# Fitting a minibinder to TusD

A tryptophan stands among the leucines of one helix in the sulfurtransferase complex subunit TusD, from an unclassified Methylomonas. Together they offer an 85-residue minibinder a hydrophobic surface, with a tyrosine and several arginines nearby. The structures and binding effects described here are model predictions, and experiments might show otherwise.

Target sequence: MKYAIQVNAAPYASNAGLVAHRFILAALRENHRIAQVFFYREGIQHAFRHALPPDDETNLNAMWPQLAREFGIDLVVCISAAQRRGLLCEDEARRQGLADNQLADGFRIAGLGQWLEASLKADRCLVFG

Starting binder: GYEEAMKAFDELLLRFPDKMSPEQRRAAAKVMKYFRKNPKAAERFISILMEFIDDDDDDGDEDSKARIFIAFILAAANVADDDNQ

A model of the two together, with the target as the first chain:
């Protein structure tokens, strides 16, 4: 089965991202496929490179790049939600005169059309958060 | 269901009559043909579109909503083209 996954809550505000990540690993172990993981609303907070949770919590921001690298999962951040919340790609940050790219490795920023295409090609769409 | 989704699609086409180019209108016609053959795609298109058009995170005007709808039409047209390959 092919899944399209949306994550809408910040890593510090709920367990939605952790539950989504565990679902993805379970789906992959059962030979299912992940068409895309789309981060929207506060879910874009998962894509910040320098997020530092308390020492006694799992660092989901570090786990997503590893997932993308190991399994080739397409991690997409909604461009409007990201820009509204201060997460810019390198080109846009430079255009605004800002010093650094805060987007974590393995993530890309794209528009809502990318999510719709992935959703239409998937067998199931699941929303976490 | 499918009938509700296509009614919503038609209403959205009427809501933004002056925002679409002739090429974009042709893409919409292609998408309508695709939805008749793929009823779940129609339901999913509308469900997802309404999530973003009516999102409280978006204070956009009618032009912004039209741009989202048009982007969705063009994306669905690409999917329709891929299915014809």

That tryptophan is the target's Trp115. The binder's third and fourth helices lie against the helix carrying it, and the acidic loop between them meets the target's Tyr40, Arg41, Arg84 and Arg85. Each round edits the working design, meaning the best binder so far, and is judged against it.

## The two helices at the hydrophobic surface

Round 1 makes Glu51→Pro/Phe52→Tyr in the third helix, which is predicted to diminish binding. Phe52 rests against the target's Phe38, Tyr40, Leu112 and Trp115, whereas tyrosine keeps only Tyr40 and Leu112. Proline gives up faint contacts with the target's Gln6 and Asn8, and the binder's loop loses hydrogen bonds to target Tyr40 and Arg84. A hydroxyl in greasy surroundings and a helix-distorting proline are both plausible causes.

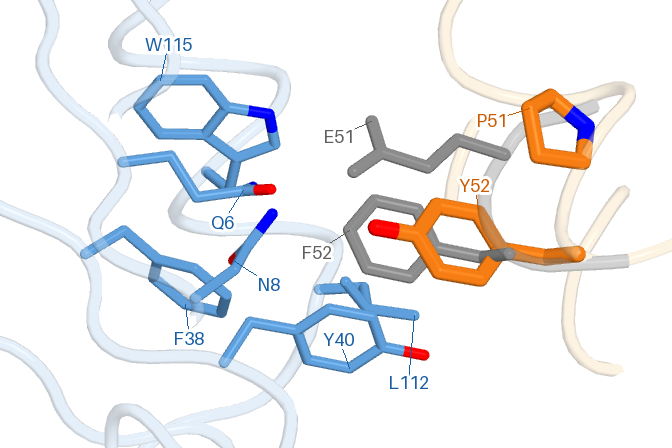
Phe52→Tyr/Glu51→Pro near the target's Phe38, Tyr40, Leu112 and Trp115, with old side chains gray, new ones orange and target residues blue. Each close-up shows one of several predicted models, with close polar atoms joined by dashes; the description keeps to bonds found in a majority of the models.

In round 2, Arg44→Phe/Asp55→Ser is predicted to diminish binding sharply. Arg44, on the third helix, lies along the target's Ser119, Leu120 and Cys125 and hydrogen-bonds to the backbone of Ser119, Ala122 and Asp123. The loop's Asp55 hydrogen-bonds to target Tyr40 and forms a salt bridge with Arg41. With both replaced, the binder finds no reliable placement, and either loss could be responsible.

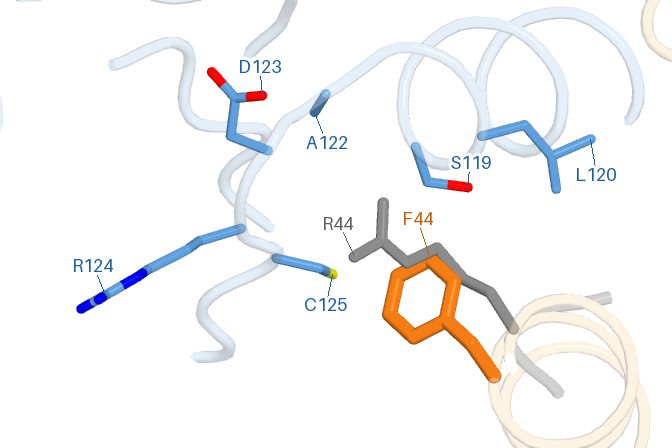
Arg44→Phe beside the target's Ser119, Leu120 and Cys125.

Round 3 brings Ile48→Leu/Ala71→Glu and a predicted boost in binding. Either residue at 48 only grazes the target's Trp115, Leu116 and Ser119. On the fourth helix, Ala71 has no lasting contact, but glutamate reaches target Leu112 and Gly113 and hydrogen-bonds to their backbone. A carboxylate suits the exposed amide groups at the start of a helix. The binder's Glu51 also gains a hydrogen bond to target Gln6. Both edits enter the working design.

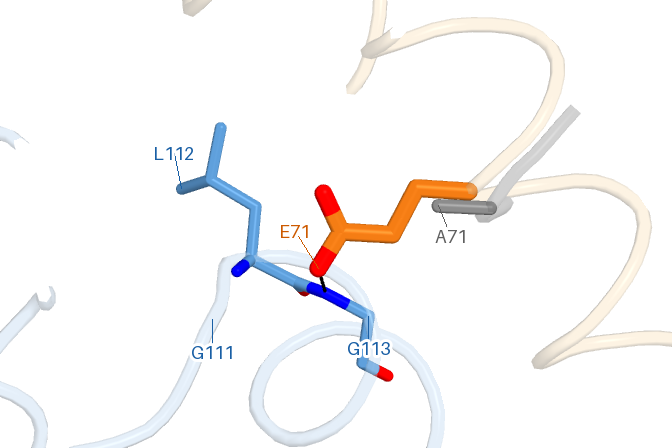
Ala71→Glu beside the target's Gly111, Leu112 and Gly113.

With Arg44→Ala/Leu48→Met in round 4, predicted binding diminishes greatly. No dependable complex emerges. Alanine is too short to cover the target's Ser119 and Leu120 as arginine does, although methionine may also disturb the light fit beside target Trp115.

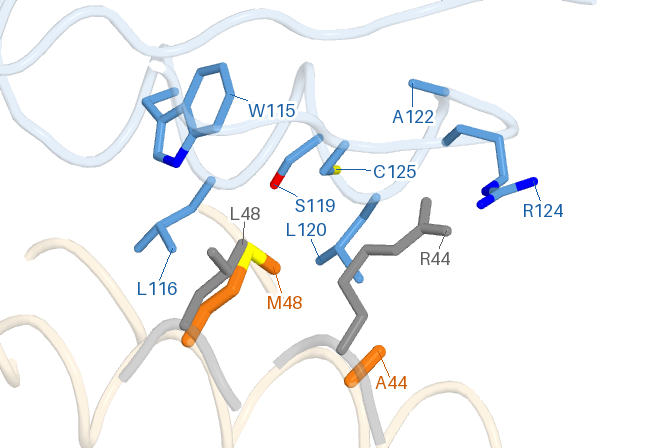
Arg44→Ala/Leu48→Met near the target's Trp115, Leu116, Ser119 and Leu120.

Round 5 tries Arg44→Thr/Ile68→Arg, and binding is predicted to diminish. Of Arg44's partners, threonine retains only the target's Leu120. On the fourth helix, Arg68 still touches target Leu112, but brings a charge to a hydrophobic contact. The binder's Glu51 loses its bond to target Gln6, while its Asp56 gains a backbone hydrogen bond with target Arg84.

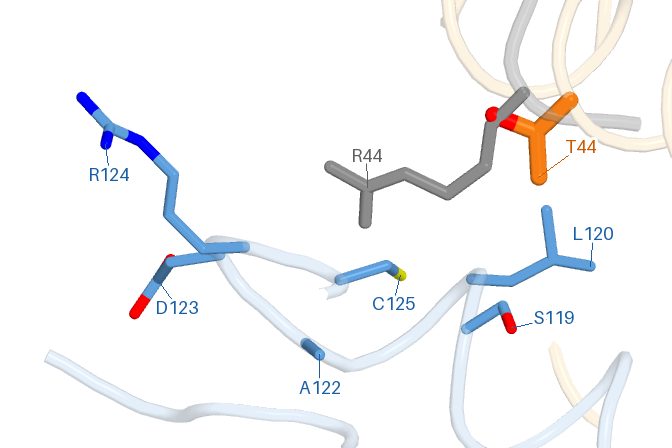
Arg44→Thr beside the target's Ser119, Leu120 and Cys125.

Arg44→Ala/Glu71→Arg, in round 6, is predicted to diminish binding severely. The binder's position becomes uncertain. Besides shortening residue 44 again, the pair replaces an acceptor for the backbone amides of target Leu112 and Gly113 with a positively charged donor, a likely mismatch.

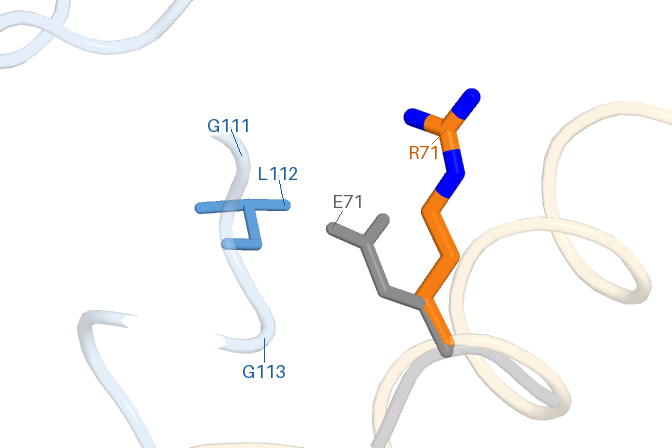
Glu71→Arg, overlaid on the working design's pose, beside the target's Gly111, Leu112 and Gly113.

For round 7, the edits are Asp56→Glu/Ala76→Gln, and predicted binding diminishes steeply. Asp56 in the loop only brushes the target's Arg41, and Ala76 in the fourth helix sits just within reach of target Leu116 and Leu120. The variant has no trustworthy pose to inspect, but a larger, polar glutamine may crowd those leucines.

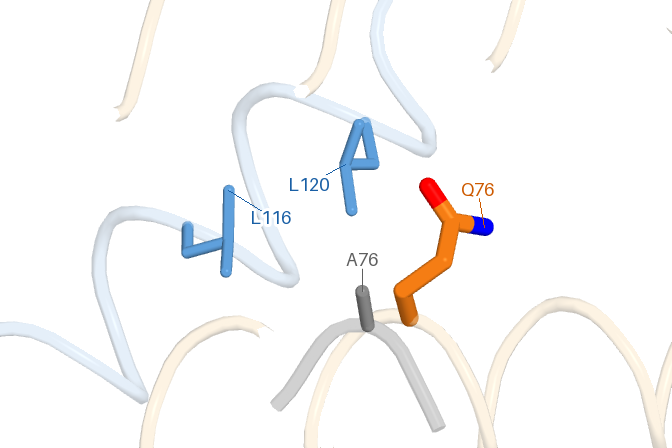
Ala76→Gln beside the target's Leu116 and Leu120.

Round 8 pairs Arg44→Pro/Phe52→Trp, which is predicted to diminish binding drastically. The binder settles into no clear position. Proline removes the reach toward target Leu120 and may bend the third helix, while tryptophan may overfill the space among the target's Tyr40, Leu112 and Trp115.

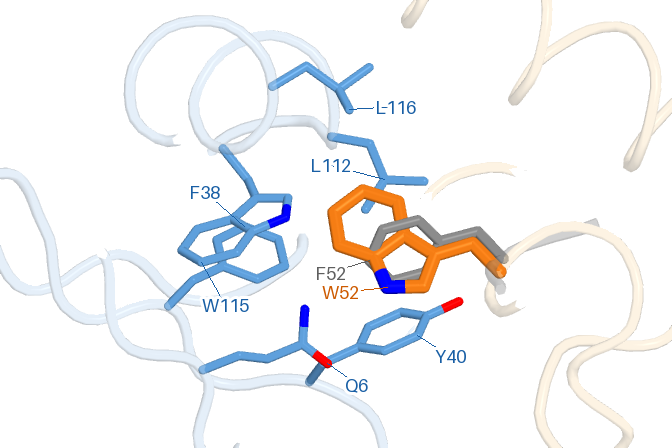
Phe52→Trp among the target's Tyr40, Leu112 and Trp115.

Phe52→Leu/Asp56→Ser follows in round 9, with predicted binding greatly diminished. Leucine keeps the target's Tyr40 and Leu112 but, like tyrosine earlier, loses Trp115. Serine makes no lasting contact. The binder's Asp55 also stops nestling against target Tyr40, and its Glu51 releases target Gln6. Hydrophobicity alone seems insufficient at 52, where the ring's shape may matter.

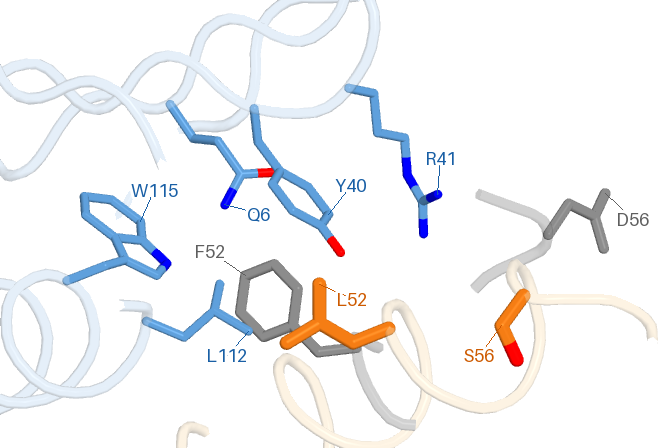
Phe52→Leu/Asp56→Ser near the target's Tyr40, Arg41, Leu112 and Trp115.

Round 10, Ser21→Thr/Leu48→Ile, leaves predicted binding essentially unchanged, and neither edit is kept. Loop residue 21 stays clear of the target, and isoleucine skims the same residues as leucine. Undoing the edit at 48 costs nothing evident, even though the binder's Glu51 loses its bond to target Gln6. This points to Glu71 as the source of round 3's gain.

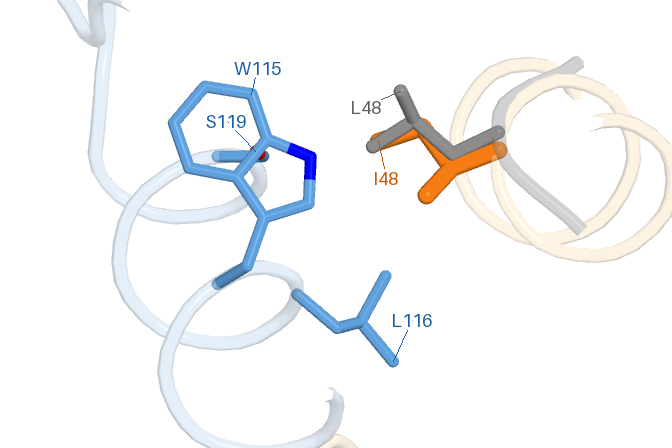
Leu48→Ile beside the target's Trp115, Leu116 and Ser119.

In round 11, Arg44→Leu/Asp56→Glu is predicted to hold binding about level, so the working design stays. Leucine lies against the target's Ser119 and Leu120 without any of arginine's hydrogen bonds, suggesting that a well-fitting carbon chain supplies much of what position 44 needs. Glu56 brushes target Arg84 instead of Arg41, and Glu51's bond to target Gln6 again lapses. Tolerance of Glu56 here shifts suspicion for round 7 onto Gln76.

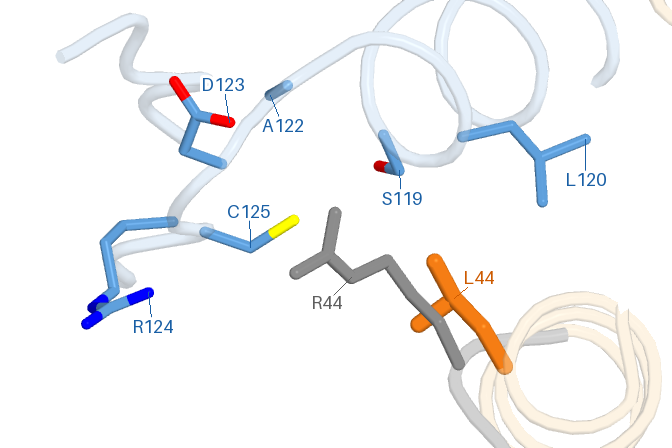
Arg44→Leu beside the target's Ser119, Leu120 and Cys125.

Round 12 combines Phe52→Leu/Ala76→Val, for a heavily diminished binding prediction. No convincing complex forms. Leucine has already fallen short of the target's Trp115, and branched valine may add crowding beside target Leu116 and Leu120.

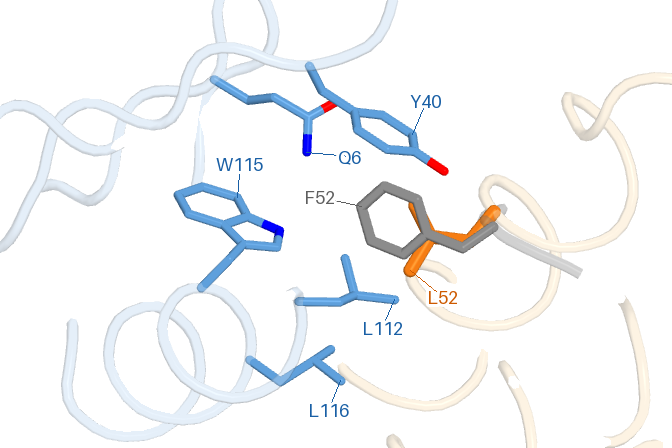
Phe52→Leu among the target's Tyr40, Leu112 and Trp115.

## The acidic loop and the target's arginines

Asp57→Glu/Asp58→Asn, in round 13, is predicted to boost binding. The longer Glu57 adds contact with the target's Tyr40 and keeps the contact with Arg41, the backbone hydrogen bond with Arg84 and the salt bridge with Arg85. Its salt bridge with target Arg84 passes to the binder's Asp59, while binder Asp56 pairs with target Arg41. Asn58 hydrogen-bonds to target Tyr40, which aspartate only grazed.

The loop appears to spread its charges more effectively, though neither edit can be credited alone. The gain comes despite Glu51 losing target Gln6 and the binder's Asp82 nearing the like-charged target Glu117. Both edits are carried forward.

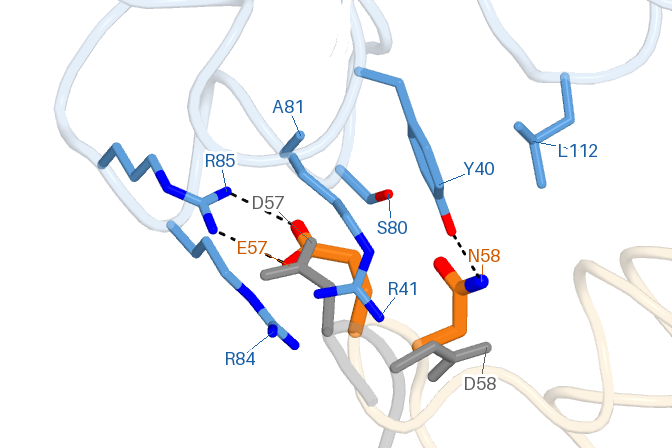
Asp57→Glu/Asp58→Asn near the target's Tyr40, Arg41, Arg84 and Arg85.

## The loop and its flanking helices

Round 14 makes Arg44→Lys/Asn58→Thr, with little change in predicted binding, and is not adopted. Lysine retains only the target's Leu120, and threonine drops the hydrogen bond to target Tyr40. Meanwhile the binder's Leu48 settles against target Leu116, and its Phe72 against target Gly113, perhaps compensating. Threonine at 44 also kept only Leu120, so contacts alone do not explain the difference from round 5, whose partner edit may matter.

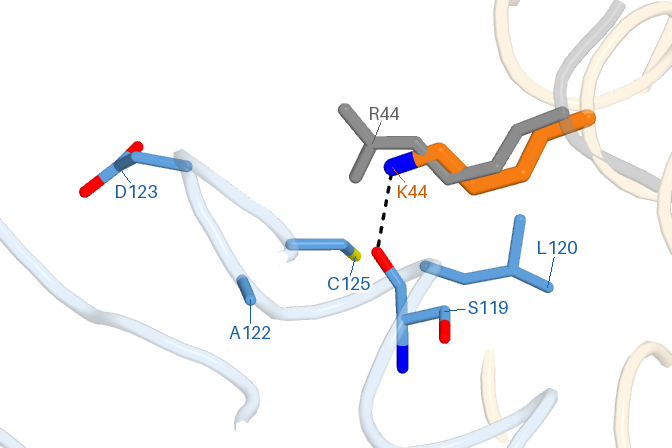
Arg44→Lys beside the target's Ser119, Leu120 and Cys125.

Phe72→Ile/Ala76→Leu, both in the fourth helix, is predicted to diminish binding sharply in round 15. The binder loses any well-defined placement. Isoleucine removes a broad ring covering the target's Leu112 and Leu116, and leucine enlarges position 76. Every larger residue tried there accompanies a large decline, consistent with tight space, although each comes with another edit.

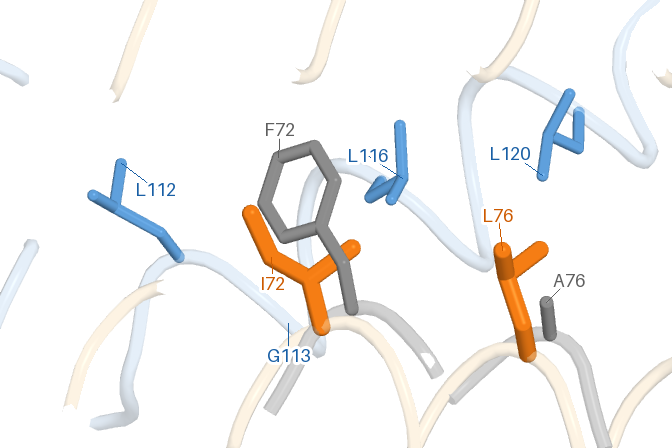
Phe72→Ile/Ala76→Leu near the target's Leu112, Leu116 and Leu120.

Round 16 introduces Ala41→Asp/Asp55→Leu, and predicted binding is severely diminished. Again the complex is uncertain. Aspartate puts a charge on the third helix near the target's hydrophobic Leu120. Leucine cannot reproduce Asp55's hydrogen bond to target Tyr40 or its salt bridge with target Arg41. Either change could explain the result.

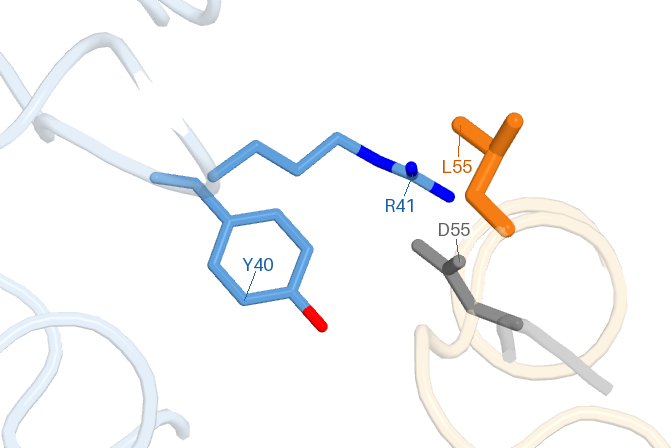
Asp55→Leu beside the target's Tyr40 and Arg41.

## The whole interface

The best design is the one from round 13, carrying Ile48→Leu/Asp57→Glu/Asp58→Asn/Ala71→Glu. It is predicted to bind far better than the starting binder, with a confidently modelled interface.

Final binder: GYEEAMKAFDELLLRFPDKMSPEQRRAAAKVMKYFRKNPKAAERFISLLMEFIDDDENDGDEDSKARIFIEFILAAANVADDDNQ

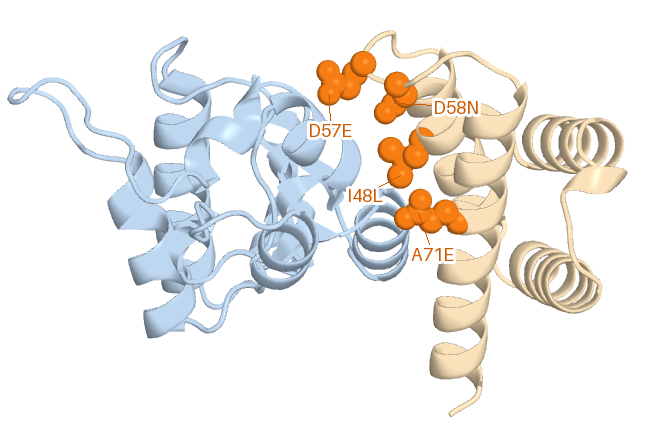
The final complex, with the target pale blue, the binder pale orange and side chains that differ from the start shown as orange spheres.

The predictions favor a closely fitted hydrophobic center, with binder Phe52 against the target's Tyr40, Leu112 and Trp115, and binder Phe45, Ile68 and Phe72 covering target Leu112 and Leu116. Position 44 does best with arginine, lysine or leucine reaching target Leu120, while 48 accepts leucine or isoleucine. The binder's Val79 and Asp82, never edited, meet target Lys121 at the edge.

Around that center, the predictions favor carboxylates: binder Glu71 at the backbone of target Leu112 and Gly113, and binder Asp55, Asp56, Glu57 and Asp59 facing the target's arginines. They argue against proline in the third helix, replacing Phe52 or Phe72, enlarging Ala76, putting a short or aromatic residue at 44, and removing the acid at 55 or 71. Because these warnings come from paired edits, the ones that recur with different partners deserve the most weight.